Client: The target is a 3-hydroxymyristoyl/3-hydroxydecanoyl-(acyl carrier protein) dehydratase from Erwiniaceae: MPGLSEELSHFVVSPPQLICHEGEPDNMRCCFIFTADFSGFHGHFPGNPVLPGIVQIMLARYTAAAGKRARLIGVRRCKFLHSIKPGDTVSVDVKPGRHTGEYQAAIACNHIPCTRIVFELEHTGAWQ

The starting binder is a nanobody, numbered sequentially along its chain: DVQLVESGGGVVQPGGSLRLSCVASGYDFDFDSMGWYRQAPGKEREKVAHIDWFEYTTYADSAKGRFTISRDESKNTVYLQMNSLRPEDTAAYYCRARLWSIDLSYWGQGTLVTVSS

Co-folded model of the target and the binder:
Amino acid sequence: MPGLSEELSHFVVSPPQLICHEGEPDNMRCCFIFTADFSGFHGHFPGNPVLPGIVQIMLARYTAAAGKRARLIGVRRCKFLHSIKPGDTVSVDVKPGRHTGEYQAAIACNHIPCTRIVFELEHTGAWQ
Amino acid sequence: DVQLVESGGGVVQPGGSLRLSCVASGYDFDFDSMGWYRQAPGKEREKVAHIDWFEYTTYADSAKGRFTISRDESKNTVYLQMNSLRPEDTAAYYCRARLWSIDLSYWGQGTLVTVSS
């Protein structure tokens, strides 16, 4: 949807931040809360708004790129575990994948695992 | 209520093999990742092997080429196949499971591995 990535930034409640861990790979974390008027809910679904999977991939891309521009090359794996609804606190965590440009994302809502994605971006540069 | 139970430890001669198992209960989803750690007496706990939900694996340098981590989703089980065992592999081995998306980590109670002649 045109302009959706710009609209997305209006619902960020905690901007992309690097979370450092001893003995573990660092991850980038971004948090969102979407209100019911977010256009990403339009038509999905009447009386039962649920955040579409494509929007969730956009959240992962936004987070992996630390809010910068990055072109999505493709999605390798995606697993949807739990629906995301308006008003949920959405936490997106992204780690590097198996090679440069590959990432894994874990999305949680209200501290419940919701989605896992393995995807590839065109070069984003190193975090740090 | 998540529990991890390790098994398969024991006493083995140098050059021998052991297969460790870790059975997870109390959680319906695959974890974000699982791994094996070890702690020898008087030493700090160290990561040995790691496996992600999409089956990407990594190993400590000391384990590469000798140890293999794998999992069986249908049995909620992760394994560590340990070959060509050496006295320096003697340690308590611990299973770890993570839901790093919600900052949770679980540990097993450990299983002892002793490599001696």
């Amino acid at each position: 949807m045109p302009g959706l990535s710009e609209e997305l930034s209006h619902f960020v409640v905690s901007p992309p931040q690097l979370i450092c861990h001893e003995g573990e790979p660092d991850n980038m974390r971004c948090c969102f809360i979407f209100t019911a008027d977010f256009s990403g809910f339009h038509g999905h679904f009447p009386g039962n708004p649920v955040l579409p999977g494509i929007v969730q991939i956009m959240l992962a891309r936004y987070t992996a790129a630390a809010g910068k521009r990055a072109r999505l090359i493709g999605v390798r794996r995606c697993k949807f575990l739990h629906s995301i609804k308006p008003g949920d606190t959405v936490s997106v965590d992204v780690k590097p994948g198996r090679h440069t440009g590959e990432y894994q994302a874990a999305i949680a809502c209200n501290h419940i695992p919701c989605t896992r994605i393995v995807f590839e971006l065109e070069h984003t540069g190193a975090w740090q | 209520d998540v529990q991890l139970v390790e098994s398969g430890g024991g006493v083995v001669q140098p050059g021998g093999s052991l297969r460790l198992s870790c059975v997870a209960s109390g959680y319906d989803f695959d974890f974000d990742s699982m791994g094996w750690y070890r702690q020898a007496p008087g030493k700090e706990r160290e990561k040995v092997a790691h496996i992600d939900w999409f089956e990407y694996t990594t190993y400590a340098d000391s384990a590469k080429g000798r140890f293999t981590i794998s999992r069986d989703e249908s049995k909620n089980t992760v394994y560590l196949q340990m070959n060509s065992l050496r006295p320096e592999d003697t340690a308590a081995y611990y299973c770890r499971a993570r839901l790093w998306s919600i900052d949770l980590s679980y540990w097993g109670q450990g299983t002892l591995v002793t490599v001696s002649s």

What is the site like?

Consultant: It is mostly strands, where arginines and lysines surround small nonpolar patches, with an acidic loop alongside. All structures and binding changes here are computed predictions, not measurements.

Client: The first trial is F29Y+F54D. F29 in CDR1 rests on target L81, and F54 in CDR2 on target R98, Q104 and V118. What happens?

Consultant: Predicted binding is stronger, making this the current lead. Y29 has no steady contact, while D54 forms salt bridges with target R76 and R98. A carboxylate probably suits that basic patch better than a phenyl ring.

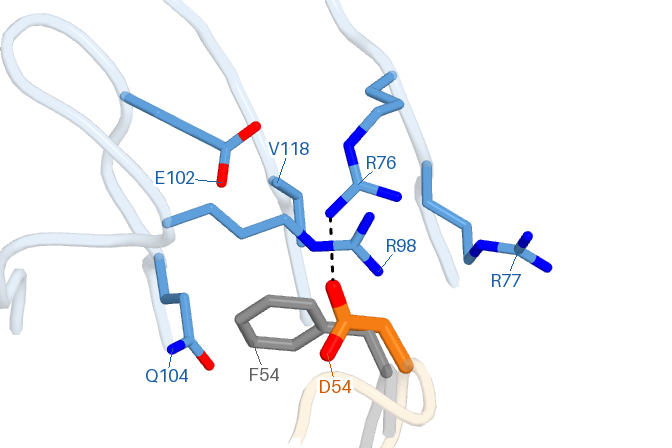
F54D near target R76, R98 and V118, with the old side chain gray, the new orange and target residues blue. In every panel, a dashed line is a polar contact in that particular model; the text follows the consensus of the predictions, so the two can differ.

Client: What about D52P+R96K? D52 hydrogen-bonds to target Q104, and R96 in CDR3 pairs with target E24.

Consultant: This is predicted to impair binding. K96 keeps the salt bridge, but proline cannot supply the hydrogen bond, which may be the cost.

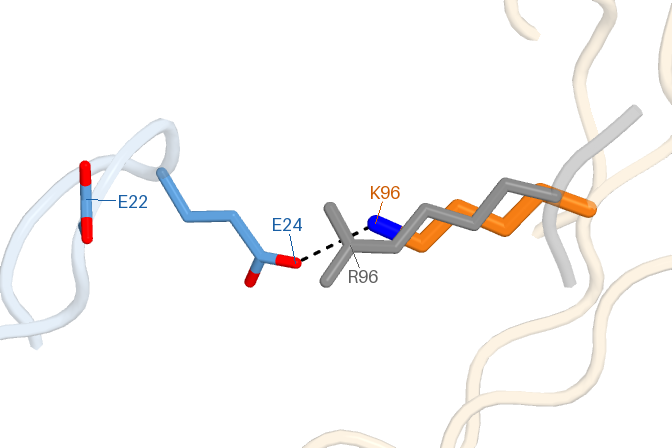
R96K near target E22 and E24.

Client: And F31G+Y56A? F31 grazes target R116, and Y56 lies against target R98.

Consultant: Predicted binding is weaker. G31 gains a backbone hydrogen bond to target R116 and A56 keeps its partner, but binder D54 loses both salt bridges. Removing two rings may let the loops settle differently.

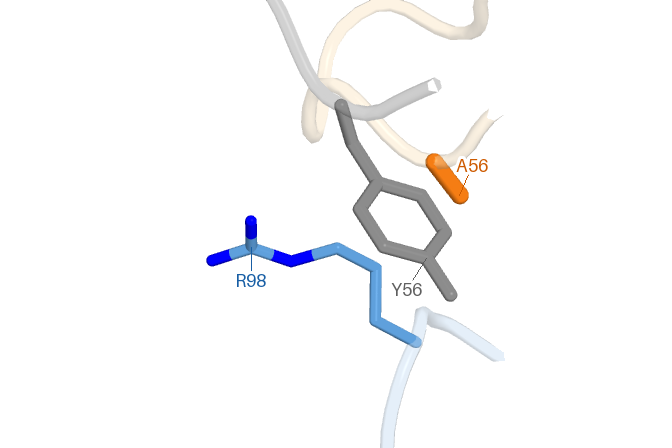
Y56A beside target R98.

Client: In Y27A+F31L+S101V, the two rings brush target P113 and R116 respectively, while S101 sits on target A106. The result?

Consultant: Binding is predicted to weaken. V101 reaches target D93, A106, I107 and A108, but A27 and L31 make no lasting contact. The rings may help shape CDR1.

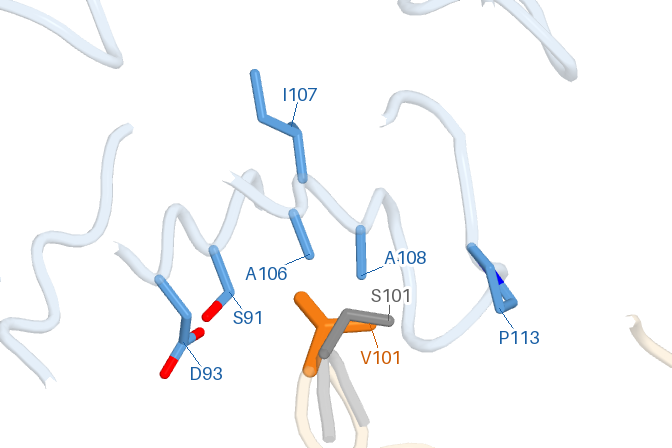
S101V near target D93, A106, I107 and A108.

Client: D30N+D32S changes two CDR1 acids, paired with target K79 and R116 respectively. How does it fare?

Consultant: Predicted binding is far weaker, with no reliable pose. Neutralizing both probably removes too much attraction to these basic strands.

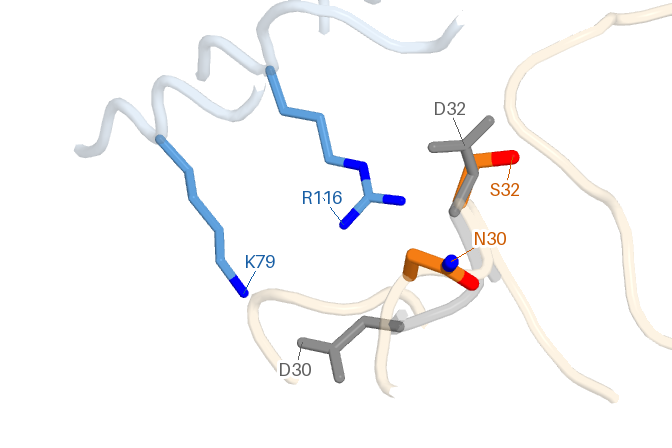
D30N+D32S laid onto the earlier design's pose, near target K79 and R116.

Client: What of R96Y+S101N, where R96 pairs with target E24 and S101 touches target A106?

Consultant: Predicted binding is essentially unchanged, so the current lead stays. Y96 loses the salt bridge, while N101 adds a backbone hydrogen bond to target R29 and contact with target D93. Loss and gain may cancel.

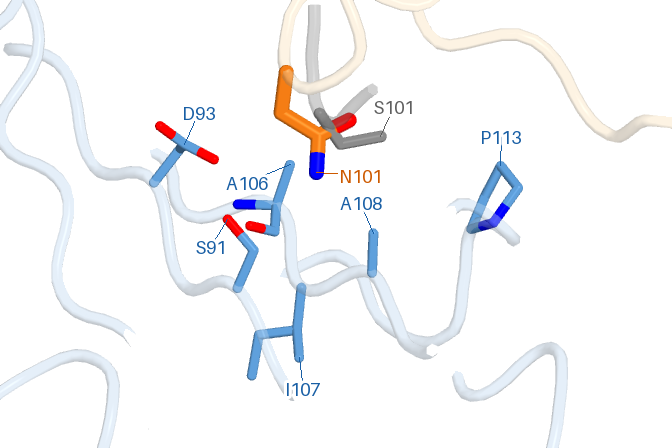
S101N near target D93 and A106.

Client: And D30S+D54S? D30 pairs with target K79 and has a backbone hydrogen bond to target R116; D54 pairs with target R76 and R98.

Consultant: This is predicted to improve binding and becomes the current lead. S30 keeps the backbone bond, and S54 hydrogen-bonds to target R76 and Q104. Binder E55 and E73 now pair with target R98 and R77 respectively. Small serines may allow a closer fit while other acids take over the charge pairing.

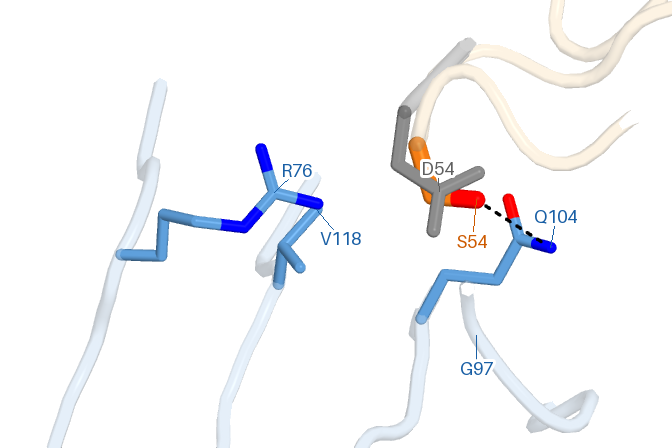
D54S near target R76, Q104 and V118, with the old binder laid onto the new pose.

Client: Next is F31N+D32Y+R98Y. F31 skims target R116, D32 pairs with it, and binder R98 pairs with target E24 while lying near the like-charged target K95.

Consultant: Predicted binding is much weaker, and no pose is trustworthy. Losing two salt bridges is a plausible cause.

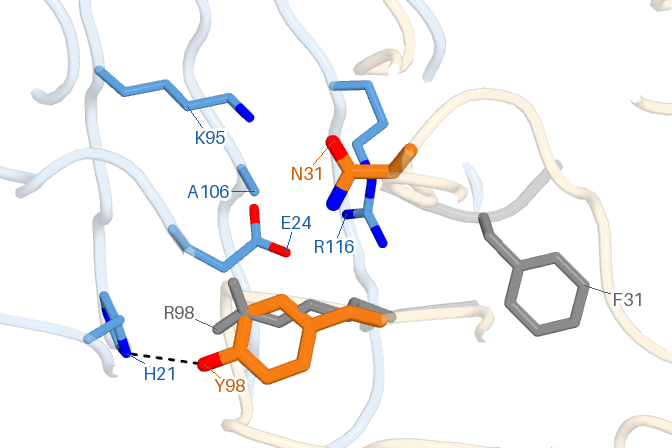
R98Y+F31N near target E24, K95 and R116.

Client: What about Y29L+Y56H+L99G? Y29 now rests on target L81, Y56 on target G97 and R98, and L99 on target P113.

Consultant: Together they are predicted to impair binding severely. Without a dependable pose the cause is uncertain, but all three side chains shrink, and glycine may loosen CDR3.

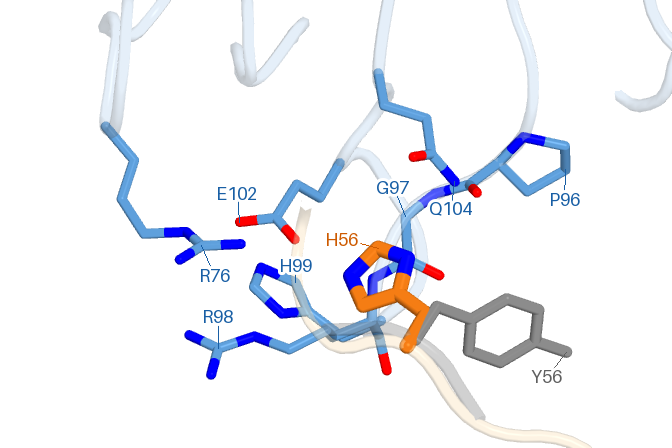
Y56H laid onto the earlier design's pose, near target G97 and R98.

Client: And F31Y+S54L+S101M? F31 grazes target R116, S54 bonds to target R76 and Q104, and S101 meets target A106.

Consultant: Predicted binding is far weaker, and the binder cannot be placed with confidence. Bulky nonpolar groups may crowd the spaces the serines occupy.

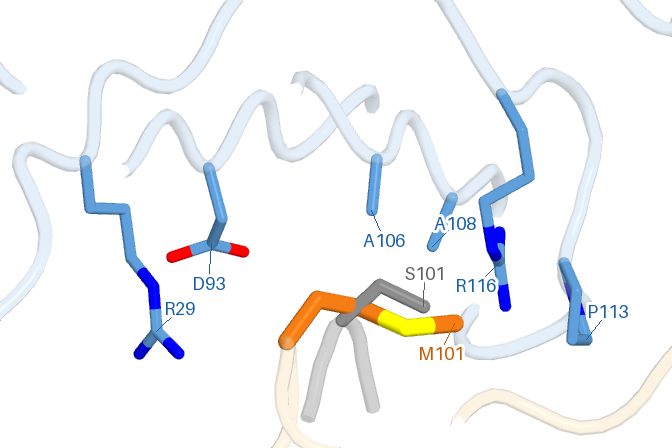
S101M near target D93, A106 and A108.

Client: In F31Y+W53Y+I102T, F31 brushes target R116, W53 spans target R77, K79 and R116 through V118, and I102 touches target H111 and P113. What follows?

Consultant: Binding is predicted to be much weaker. Y31 reaches target K79 and Y53 keeps most of tryptophan's partners, but T102 only skims target H111. A smaller ring and polar threonine probably bury less surface.

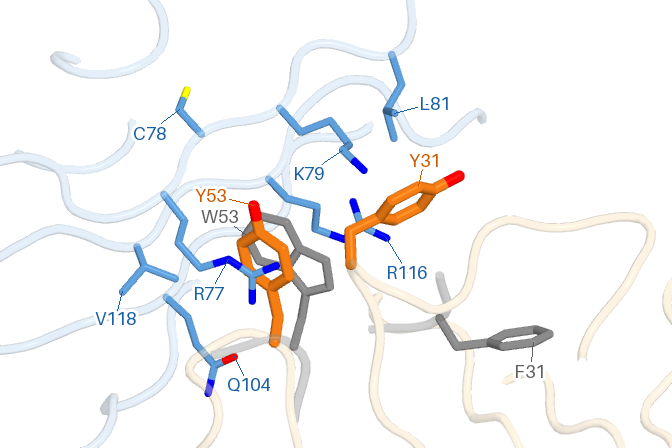
W53Y+F31Y near target R77, K79, R116 and V118.

Client: How about S54I+R98Y? S54 hydrogen-bonds to target R76 and Q104, and binder R98 pairs with target E24.

Consultant: The pair is predicted to impair binding greatly. I54 trades those bonds for a backbone bond to target R98, and Y98 lies against target H21 and E24 with no salt bridge. Packing seems a poor substitute for these polar contacts.

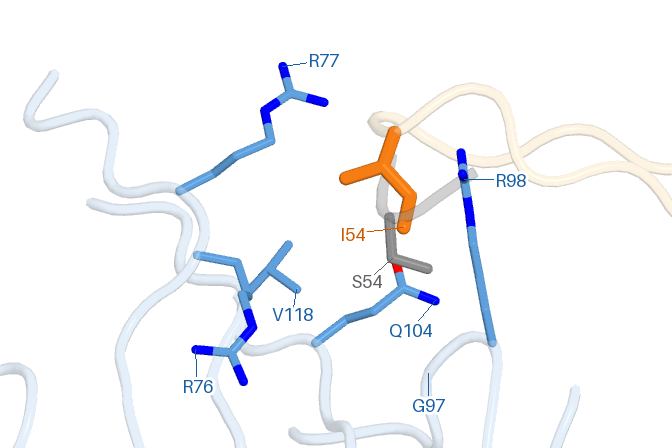
S54I near target R76, R98 and Q104.

Client: And Y29F+E55G+R98I? Y29 touches target L81, E55 pairs with target R98, and binder R98 with target E24.

Consultant: Predicted binding is far weaker. The pose shifts, and none of the new residues holds a contact. The two salt bridges probably help orient the binder.

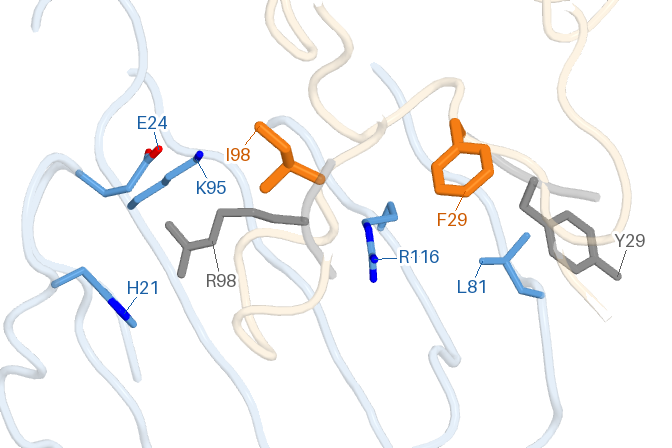
R98I+Y29F near target E24, L81 and K95.

Client: What does D32E+Y56R+I102L do? D32 pairs with target R116, Y56 lies on target G97 and R98, and I102 on target H111 and P113.

Consultant: Predicted binding is stronger, and this becomes the current lead. R56 and L102 keep the same partners. E32 packs against target A106 and R116 in place of the salt bridge, and binder Y27 and S30 gain hydrogen bonds to that arginine. This network may explain the gain, though no replacement is isolated.

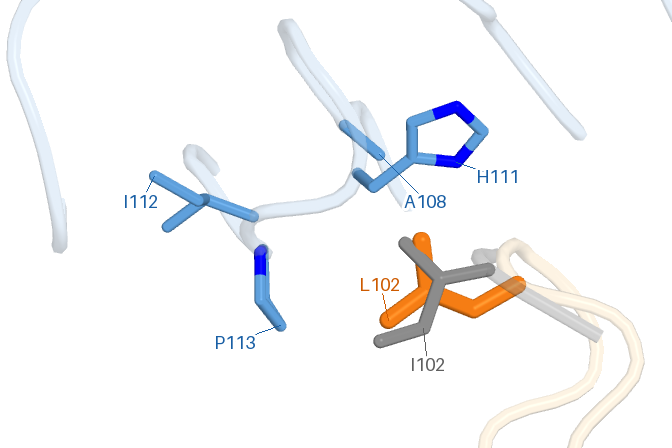
I102L near target H111 and P113.

Client: And R56Y+S101I? R56 contacts target G97 and R98, and S101 target D93 and A106.

Consultant: This is predicted to impair binding. Y56 keeps those partners and I101 spreads across more of the strands, but binder Y27 loses its bond to target R116. The extra bulk may disturb neighboring contacts.

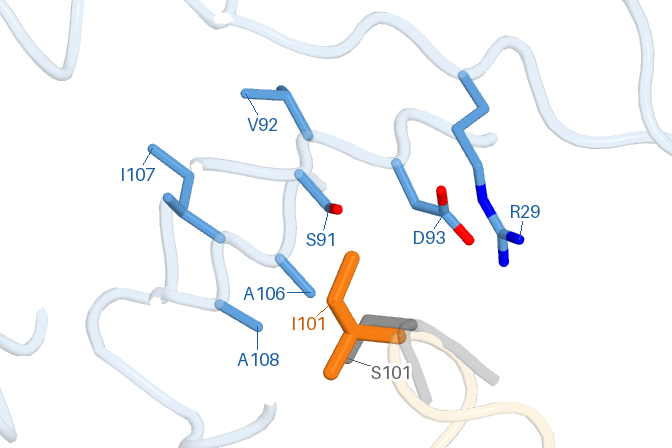
S101I near target S91, D93, A106 and A108.

Client: What about E32D+S101A? E32 lies against target A106 and R116, and S101 against target D93 and A106.

Consultant: Predicted binding is weaker. A101 keeps its contacts and D32 regains the salt bridge, but binder Y27 and S30 each lose a hydrogen bond to target R116. Glutamate's extra length may support those bonds.

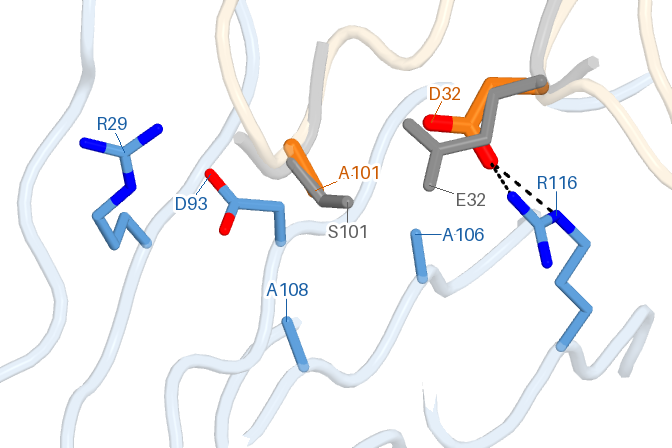
S101A+E32D near target D93, A106 and R116.

Client: D28T+E32D+S101A repeats that pair and also changes D28, which has no steady target contact. How does it compare with the current lead?

Consultant: Again, predicted binding is weaker. T28 stays unengaged, A101 moves to target A108, and the same hydrogen bonds disappear, suggesting the same cause.

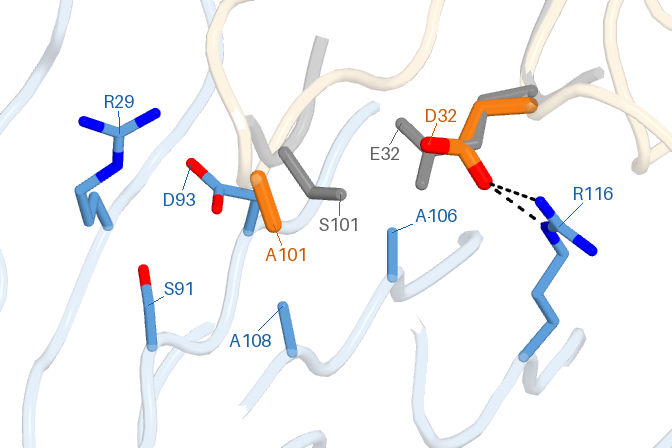
S101A+E32D near target A106, A108 and R116.

Client: Which design is best overall?

Consultant: The one carrying F29Y+D30S+D32E+F54S+Y56R+I102L. Its predicted binding is far stronger than the starting design's, and its interface is modelled with confidence: DVQLVESGGGVVQPGGSLRLSCVASGYDYSFESMGWYRQAPGKEREKVAHIDWSERTTYADSAKGRFTISRDESKNTVYLQMNSLRPEDTAAYYCRARLWSLDLSYWGQGTLVTVSS

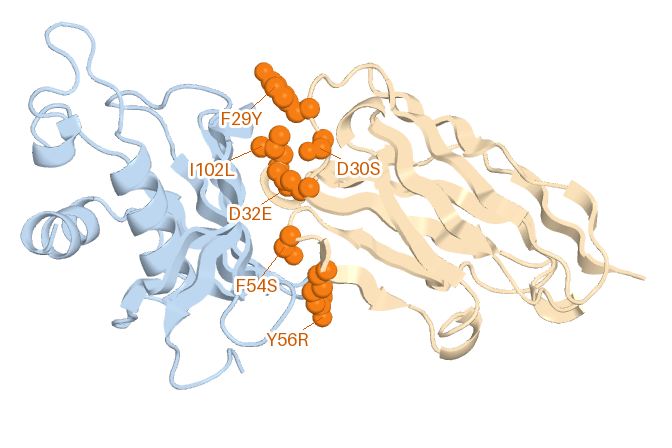
The final complex, with the target pale blue, the binder pale orange and side chains that differ from the start as orange spheres.

Client: So what does this target want from a binder?

Consultant: The replacements come in groups, so lessons about single positions are inferences. The predictions favor Y27, S30 and E32 gathered around target R116, a broad W53 across the strands, and a small polar residue at binder position 54. They favor matched charges around that center: binder E55, E73 and D103 facing target arginines, and binder R98 facing target E24. In CDR3, W100 and a nonpolar residue at 102 provide packing, beside a compact polar residue at 101.

The predictions argue against bulky nonpolar groups at binder positions 54 and 101, removing the charge at 32 or 98, and replacing F31 despite its light contact. Extra contacts or salt bridges do not by themselves mean stronger predicted binding.